Biochemist: This site mixes exposed aromatic rings with polar and charged groups, so a binder must cover the rings without stranding hydrogen-bonding partners. The target is a putative farnesoic acid O-methyl transferase from Culex, possibly one domain of it.

Target: MFLRIVLLAVAVGAYPGGYLIDNEFEVTSGCQQLNANIGYNADHPYYGMGQFRNVEIENGTTRMRMGVLGDRNAYIRLAPTSRPYSSTLMHEIVISHTINCETYLQRYVRTAPNSFYSHEWFKKINTMDWMSSYAPLMFTVEITKAGRVTVTRDYHSVPFIDETDSTVSTDYIGFVNWATNERVIFFVDCPLKE

Starting antibody Fv: VH: QVQLVQSGAEVKKPGASVKVSCRASGYNFTDYVMHWVRQAPGQGLEWMGWSHPKDGKTNYTQKFQGRVTLTTDTSINTAYMELSRLRPDDTAVYYCARLPLRPTPDDDEEPWGQGTLVTVSS VL: QSVLTQPPSASGSPGQSVTISCTGTSNDVGRIFFVSWYQHHPGKAPKLMIYEAPYRASGVPDRFSGSKSGNTASLTVSGLQAEDEADYYCNSTQKKGRVVFGGGTKLTVL

Backbone model:
């Protein structure tokens, strides 16, 4: 059946006289879903790394596969505690920040949900058109014991973030959007790829 | 409501020091960095530095390193800017401000102090 | 001396649009990072207008808009009104919470 629909190269239920479109969300199979919609400066929950089924920890190296759905402004926070408000050094993977879609790793010392200081960031890249509200951007975060943080897209071998900071913690993780009207769906705890 | 209220105008001679106060209210003073910015007559805004009330850390622009001291007194929610070895070109309006680091559409406007005129003349 | 470059002046007639640029250098100090725009009328404290393009601060009319491309941020004021005559400063937040202001642009409404 599907071999005869080669021109469209998709399989989505049958339409008389139509064509089949690949399900762009098949890559999220086995993930959990979290809707980030309370804003960057809100009091976010931070989840203990040990609660995830598919996060791999081997010889101090943590590997996590996840995805983001939305137009831009996805943030993944890495913190040493579940309430990082006691002058807490923490890190944040920034994906497609604002209209220019800048992507980078940053760190800071957080004192409140909406306040931090000692702000530092690493090399920025442009990821224009990577995020979409129509198909998830899937990637794997790897953090070694020595503090090397890599973020690599599905089906790519070269990470788009590759930074080293020995102070990074993998104890807790938070999933954050920018404005309350700019929701980001996170696919988390995804089965790892080979 | 967040407010920053500064001390009154000062007139100083060259070589003296000035200490401008900035009293904060309406928020948890120890959670936020306080910035200091000045504007000399006919000049643009010039960032001087910040202090953090939580741990006393500071960061100064190079131009003011060695002459500026930023401090806080958490018992009265007050930040201070002291500028030493004053010169006539230090004549300016000095502002304290909670300059937003990462504002979003969901955040309230961050206030500035009303400004303190410091005049340095002989 | 500012490492963020703005034109010293800009002008337009009532109802027209004016765009003010703010260009950083490629070094760590002059690079455009978290950009904001302030309006400053003499004798008043500066007022935040635009942050993190394209976001407007509360109470700012939608005729003010912001954008950023590479090391250049832009403020556009459309439908110019007499009260828009002011000094406009770009502001960039740098590493370690350091802040840089542009040299300022005097906007004149003709």
């Amino acid at each position: 059946m599907f071999l005869r629909i080669v021109l469209l190269a998709v399989a989505v239920g049958a339409y008389p006289g139509g064509y089949l479109i690949d399900n762009e969300f098949e890559v999220t199979s086995g993930c959990q879903q979290l809707n980030a919609n309370i804003g960057y400066n809100a009091d976010h929950p931070y989840y203990g790394m040990g609660q995830f089924r598919n996060v791999e920890i081997e010889n101090g190296t943590t590997r996590m596969r996840m995805g983001v759905l939305g137009d831009r402004n996805a943030y993944i926070r890495l913190a040493p505690t579940s309430r990082p408000y006691s002058s807490t050094l923490m890190h944040e993977i920034v994906i497609s920040h604002t209209i220019n879609c800048e992507t980078y790793l940053q760190r800071y010392v957080r004192t409140a949900p909406n306040s931090f200081y000692s702000h530092e960031w690493f090399k920025k890249i442009n990821t224009m058109d990577w995020m979409s509200s129509y198909a998830p951007l899937m990637f794997t975060v790897e953090i070694t014991k020595a503090g090397r943080v890599t973020v690599t897209r599905d089906y790519h071998s070269v990470p788009f973030i590759d930074e080293t900071d020995s102070t990074v913690s993998t104890d807790y993780i938070g999933f954050v959007n920018w404005a309350t009207n700019e929701r980001v769906i996170f696919f988390v705890d995804c089965p790892l790829k080979e | 409501q967040v407010q920053l209220v500064q001390s009154g105008a000062e007139v100083k001679k060259p070589g003296a020091s000035v200490k401008v106060s900035c009293r904060a209210s309406g928020y948890n003073f120890t959670d936020y960095v306080m910035h200091w910015v000045r504007q000399a007559p006919g000049q643009g805004l010039e960032w001087m530095g910040w202090s953090h009330p939580k741990d006393g850390k500071t960061n100064y622009t190079q131009k003011f390193q060695g002459r500026v001291t930023l401090t806080t007194d958490t018992s009265i929610n007050t930040a201070y800017m002291e500028l030493s070895r004053l010169r006539p070109d230090d004549t300016a309006v000095y502002y304290c401000a909670r300059l937003p680091l990462r504002p979003t559409p969901d955040d309230d406007e961050e206030p500035w102090g009303q400004g303190t005129l410091v005049t340095v003349s002989s | 001396q500012s490492v963020l470059t703005q034109p010293p002046s800009a002008s337009g007639s009532p109802g027209q649009s004016v765009t003010i640029s703010c260009t950083g250098t490629s070094n760590d100090v002059g690079r455009i990072f978290f950009v904001s725009w302030y309006q400053h009328h003499p004798g008043k404290a500066p007022k935040l207008m635009i942050y993190e393009a394209p976001y407007r601060a509360s109470g700012v009319p939608d005729r003010f808009s912001g954008s950023k491309s590479g090391n250049t941020a832009s403020l556009t004021v459309s439908g110019l009104q007499a009260e828009d005559e002011a000094d406009y400063y770009c502001n960039s937040t740098q590493k370690k919470g350091r802040v840089v202001f542009g040299g300022g642009t005097k906007l004149t409404v003709l």

Structural biologist: All structures and binding outcomes here are computed, not measured. Numbering runs sequentially along each chain. HC and LC mark the antibody's heavy and light chains; unmarked residues are the target's.

Biochemist: HC T104, in CDR-H3, rests against W178. Is HC T104M bad news for binding?

Structural biologist: Yes, predicted binding suffers. Methionine lies against N41 instead, and HC R102 loses its backbone hydrogen bond to N41. The longer side chain probably fits poorly beside the tryptophan.

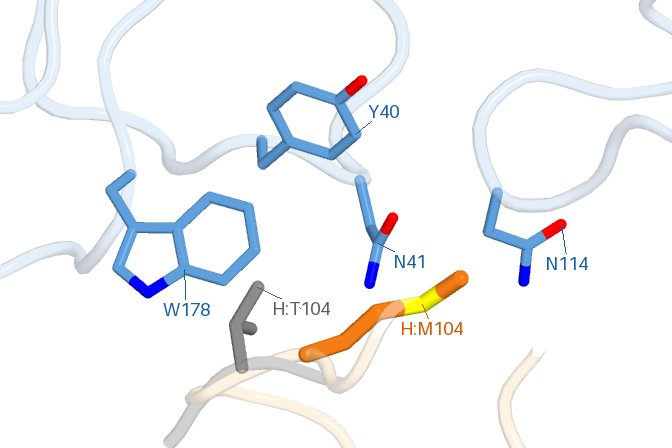
HC T104M near Y40, N41 and W178, with the old side chain gray, the new one orange and target residues blue. Dashes in these pictures mark polar contacts in a single prediction; the discussion ignores those that don't recur across predictions.

Biochemist: HC R102 contacts Y40, F116 and W178, and hydrogen-bonds to H97 and, through its backbone, N41. Which direction does binding move with HC R102V?

Structural biologist: Predicted binding stays flat. Valine gives up the H97 bond but keeps the rest, suggesting that packing and backbone matter more here than charge.

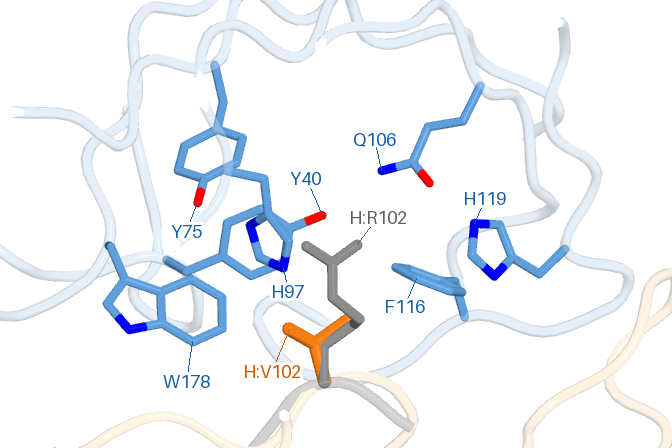
HC R102V among Y40, H97, F116 and W178.

Biochemist: HC D31, in CDR-H1, touches A112 and makes backbone hydrogen bonds to T111 and S115. LC F34, in CDR-L1, meets Y104, H119 and W121. Is HC D31E/LC F34K likely to strengthen binding?

Structural biologist: No, it is predicted to weaken it greatly. Glutamate loses the T111 bond, and lysine finds no lasting partner. Removing a ring from that aromatic cluster is a plausible cause, though neither substitution is isolated.

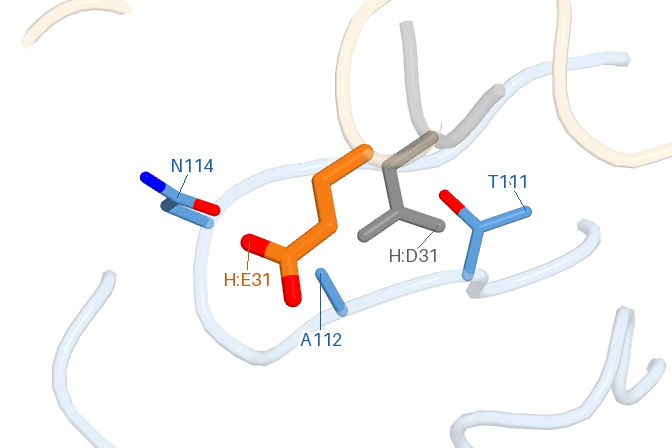
HC D31E beside T111, A112 and N114.

Biochemist: HC D55, in CDR-H2, hydrogen-bonds to Y117. LC E52, in CDR-L2, hydrogen-bonds to H97 and touches W178. Would HC D55L/LC E52V be a setback?

Structural biologist: Yes, predicted binding worsens sharply, and the complex cannot be placed reliably. Neither new side chain can hydrogen-bond, which may explain it, but either or both could be responsible.

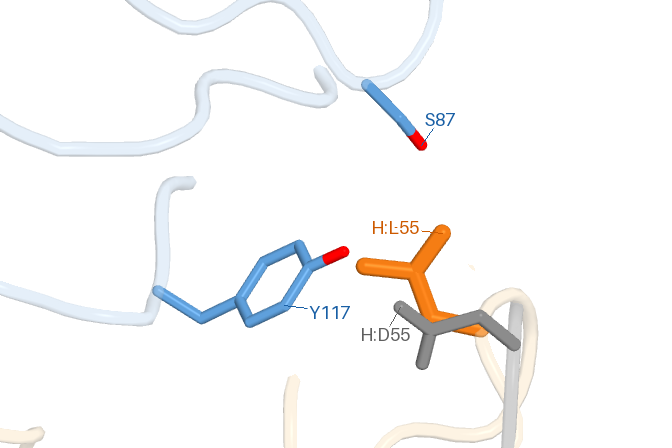
HC D55L near S87 and Y117, with the variant laid onto the earlier design's pose.

Biochemist: HC P103 only grazes W178. Should HC P103F keep, gain or lose binding?

Structural biologist: It is expected to keep it. Phenylalanine also just brushes W178, so its extra surface apparently goes unused.

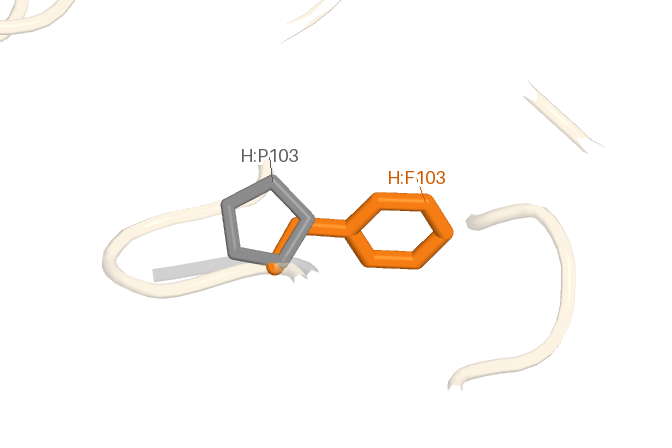
HC P103F, with no target residue close enough to be drawn.

Biochemist: LC F33 leans on W121. Does LC F33H spell trouble?

Structural biologist: No, predicted binding rises, and this becomes the incumbent. Histidine still meets W121, while HC K54 gains contact with T111 and HC D106 with A179. A smaller, more polar ring may suit this spot, though the local contacts don't explain the gain.

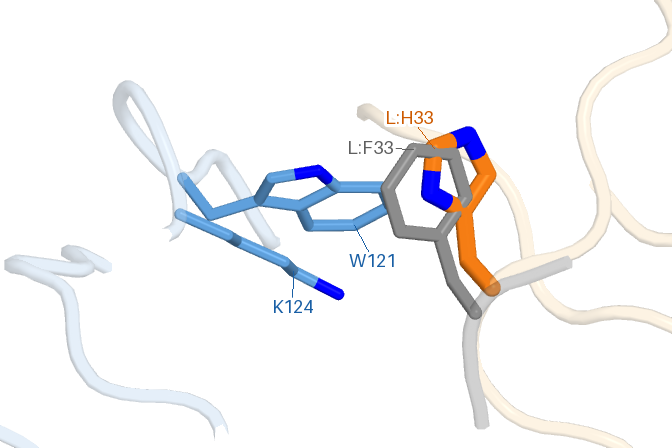
LC F33H beside W121 and K124.

Biochemist: Back to HC D31, with its backbone bonds and A112 contact. Which way does HC D31L move binding?

Structural biologist: Nowhere, in the prediction. Leucine keeps those interactions and adds packing against T111, while HC K54 loses hydrogen bonds to the backbone of Y85 and T111. The carboxylate seems dispensable, probably because this position bonds through its main chain.

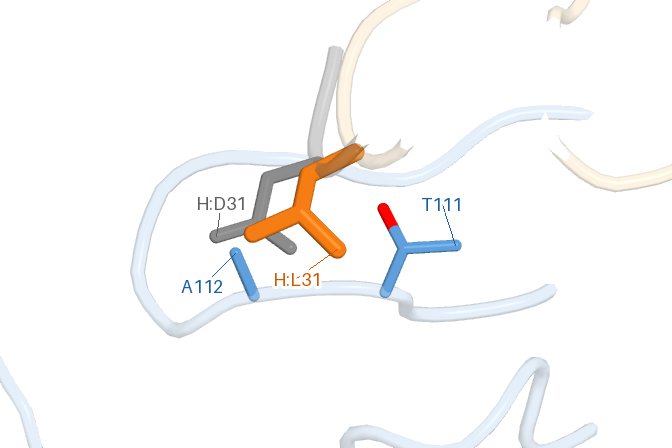
HC D31L beside T111 and A112.

Biochemist: LC E52 still engages H97 and W178. Is LC E52Q likely to tighten binding?

Structural biologist: No, it is predicted to be neutral. The amide preserves both interactions, so H97 appears to accept an uncharged partner.

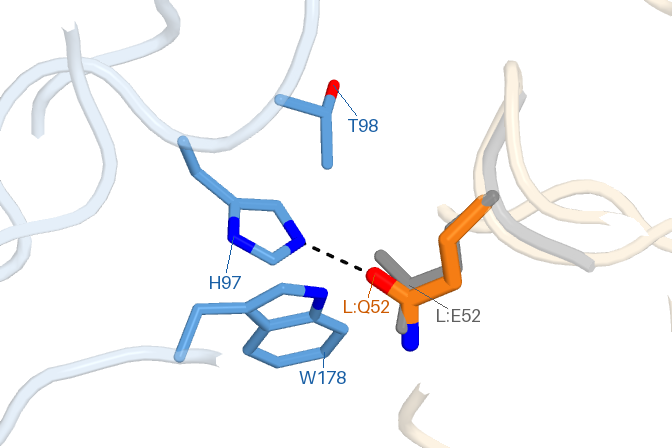
LC E52Q near H97, T98 and W178.

Biochemist: In the incumbent, HC H52 of CDR-H2 hydrogen-bonds to T111 and sits against T111 and Y117. Would HC H52F be a step backward?

Structural biologist: More like standing still, computationally. Phenylalanine touches both residues without the hydrogen bond. Added nonpolar surface may offset that loss.

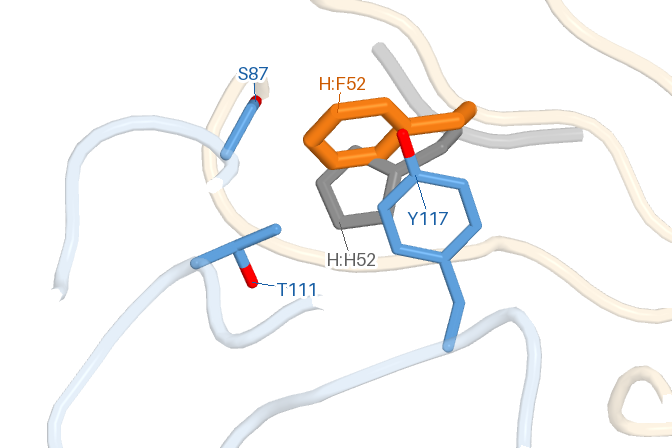
HC H52F near S87, T111 and Y117.

Biochemist: LC Y55, in CDR-L2, hydrogen-bonds to N73 and E182 and lies against T98, W178 and E182. Changing it along with HC D31, beside T111, A112 and S115, does HC D31E/LC Y55E keep, gain or lose binding?

Structural biologist: It is predicted to lose binding. HC E31 retains the aspartate's contacts, but LC E55 merely skims T98, and LC E52 slips off W178. A new carboxylate near E182 could be repelled, though the pairing leaves the cause open.

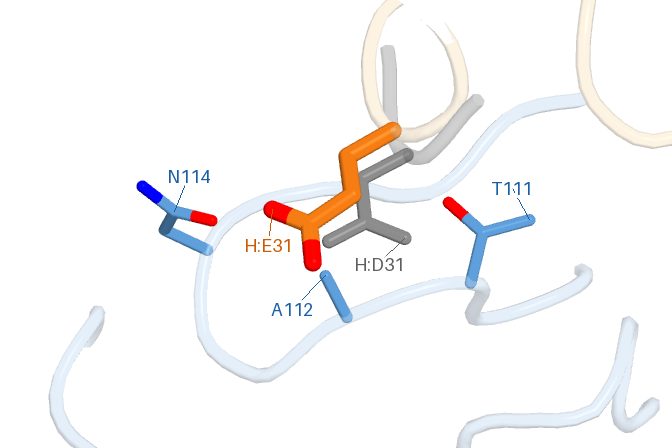
HC D31E beside T111, A112 and N114.

Biochemist: Is LC Y55G, removing the side chain that touches N73, T98, W178 and E182, bad news?

Structural biologist: No, the prediction is neutral. Glycine makes no stable contact, while HC R102 gains hydrogen bonds to Y40 and Y104, perhaps compensating. Losing the ring alone therefore seems insufficient to explain the previous step.

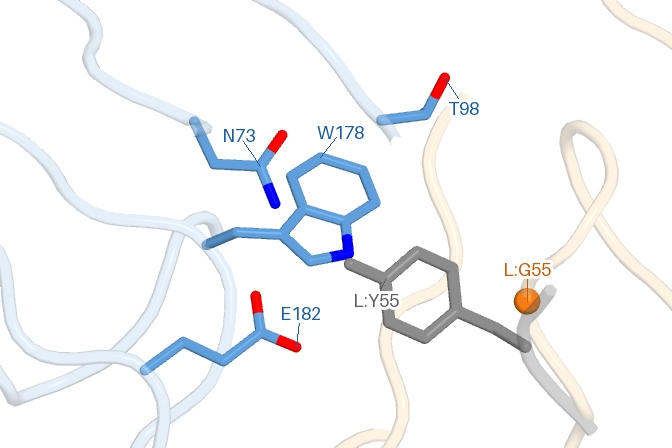
LC Y55G near N73, T98, W178 and E182.

Biochemist: Again HC H52, bonded to T111 and touching Y117. Where does HC H52L take binding?

Structural biologist: Upward, in the prediction, so it joins LC F33H in the incumbent. Like phenylalanine, leucine contacts T111 and Y117 without the hydrogen bond. The contacts don't explain their different outcomes; a branched aliphatic group may simply fit better than a ring.

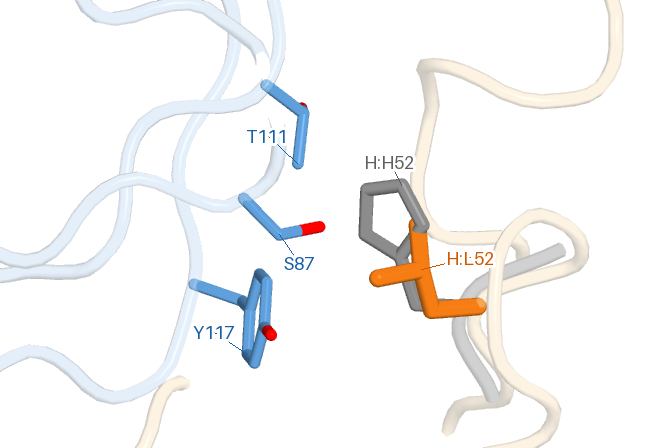
HC H52L near S87, T111 and Y117.

Biochemist: LC T93, in CDR-L3, hardly reaches W121. Is LC T93E likely to strengthen binding?

Structural biologist: No, predicted binding holds level. Glutamate hydrogen-bonds to H119, but LC K96 trades its backbone bond with H119 for one to E120. The bonding seems rearranged with little net benefit.

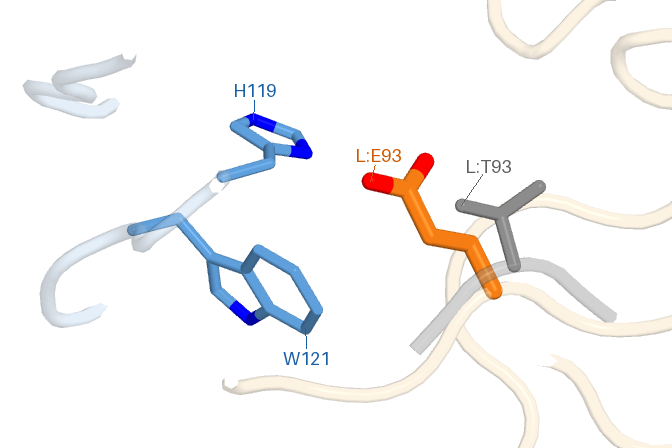
LC T93E beside H119 and W121.

Biochemist: HC Y32, in CDR-H1, hydrogen-bonds to N114 and rests on N114 and S115. LC P54, in CDR-L2, contacts I99. Would HC Y32F/LC P54A be a step backward?

Structural biologist: No, a predicted step forward, and both enter the incumbent. Phenylalanine keeps the packing without the hydrogen bond, alanine scarcely reaches I99, and HC K54 regains contact with T111. Shedding the hydroxyl might ease burial, or replacing proline might relax the loop; neither can take the credit alone.

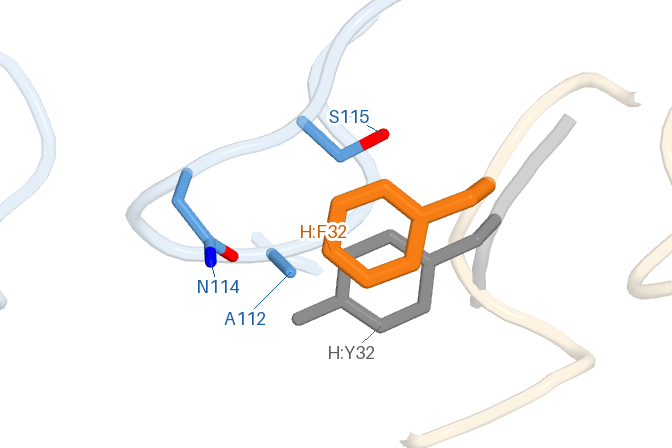
HC Y32F beside A112, N114 and S115.

Biochemist: Which design comes out best overall?

Structural biologist: The one carrying HC Y32F/H52L and LC F33H/P54A. It is predicted to bind far better than the start, with a confidently modelled interface.

Its sequence: VH: QVQLVQSGAEVKKPGASVKVSCRASGYNFTDFVMHWVRQAPGQGLEWMGWSLPKDGKTNYTQKFQGRVTLTTDTSINTAYMELSRLRPDDTAVYYCARLPLRPTPDDDEEPWGQGTLVTVSS VL: QSVLTQPPSASGSPGQSVTISCTGTSNDVGRIHFVSWYQHHPGKAPKLMIYEAAYRASGVPDRFSGSKSGNTASLTVSGLQAEDEADYYCNSTQKKGRVVFGGGTKLTVL

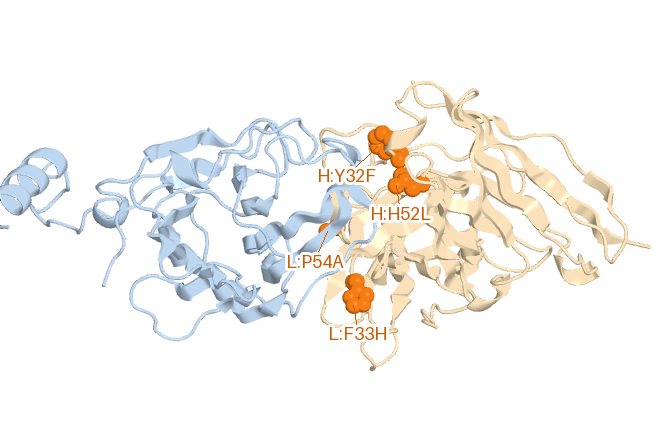
The whole final complex, with the target pale blue, the binder pale orange and side chains that differ from the start as orange spheres.

Biochemist: So what does this target want from a binder?

Structural biologist: The predictions favor covering its exposed aromatics with well-fitted side chains. Y117 is surrounded by HC V33, W50 and L52, with leucine preferred over either ring tried at HC 52. W121 takes histidine at LC 33, next to LC F34, which also reaches Y104 and H119. CDR-H3 spans F116, W178 and T180, with threonine preferred over methionine at HC 104. Backbone bonds from HC 31 and HC 102 survive very different side chains, and neither position appears to need its charge.

The predictions also favor retaining the polar partners of Y117 and H97: aspartate at HC 55, and glutamate or glutamine at LC 52. Avoid making both nonpolar together. Be wary of lysine at LC 34 and glutamate at LC 55, though each is seen only alongside HC D31E. Extra bulk at HC 103 and a new hydrogen bond from LC 93 bring no predicted gain.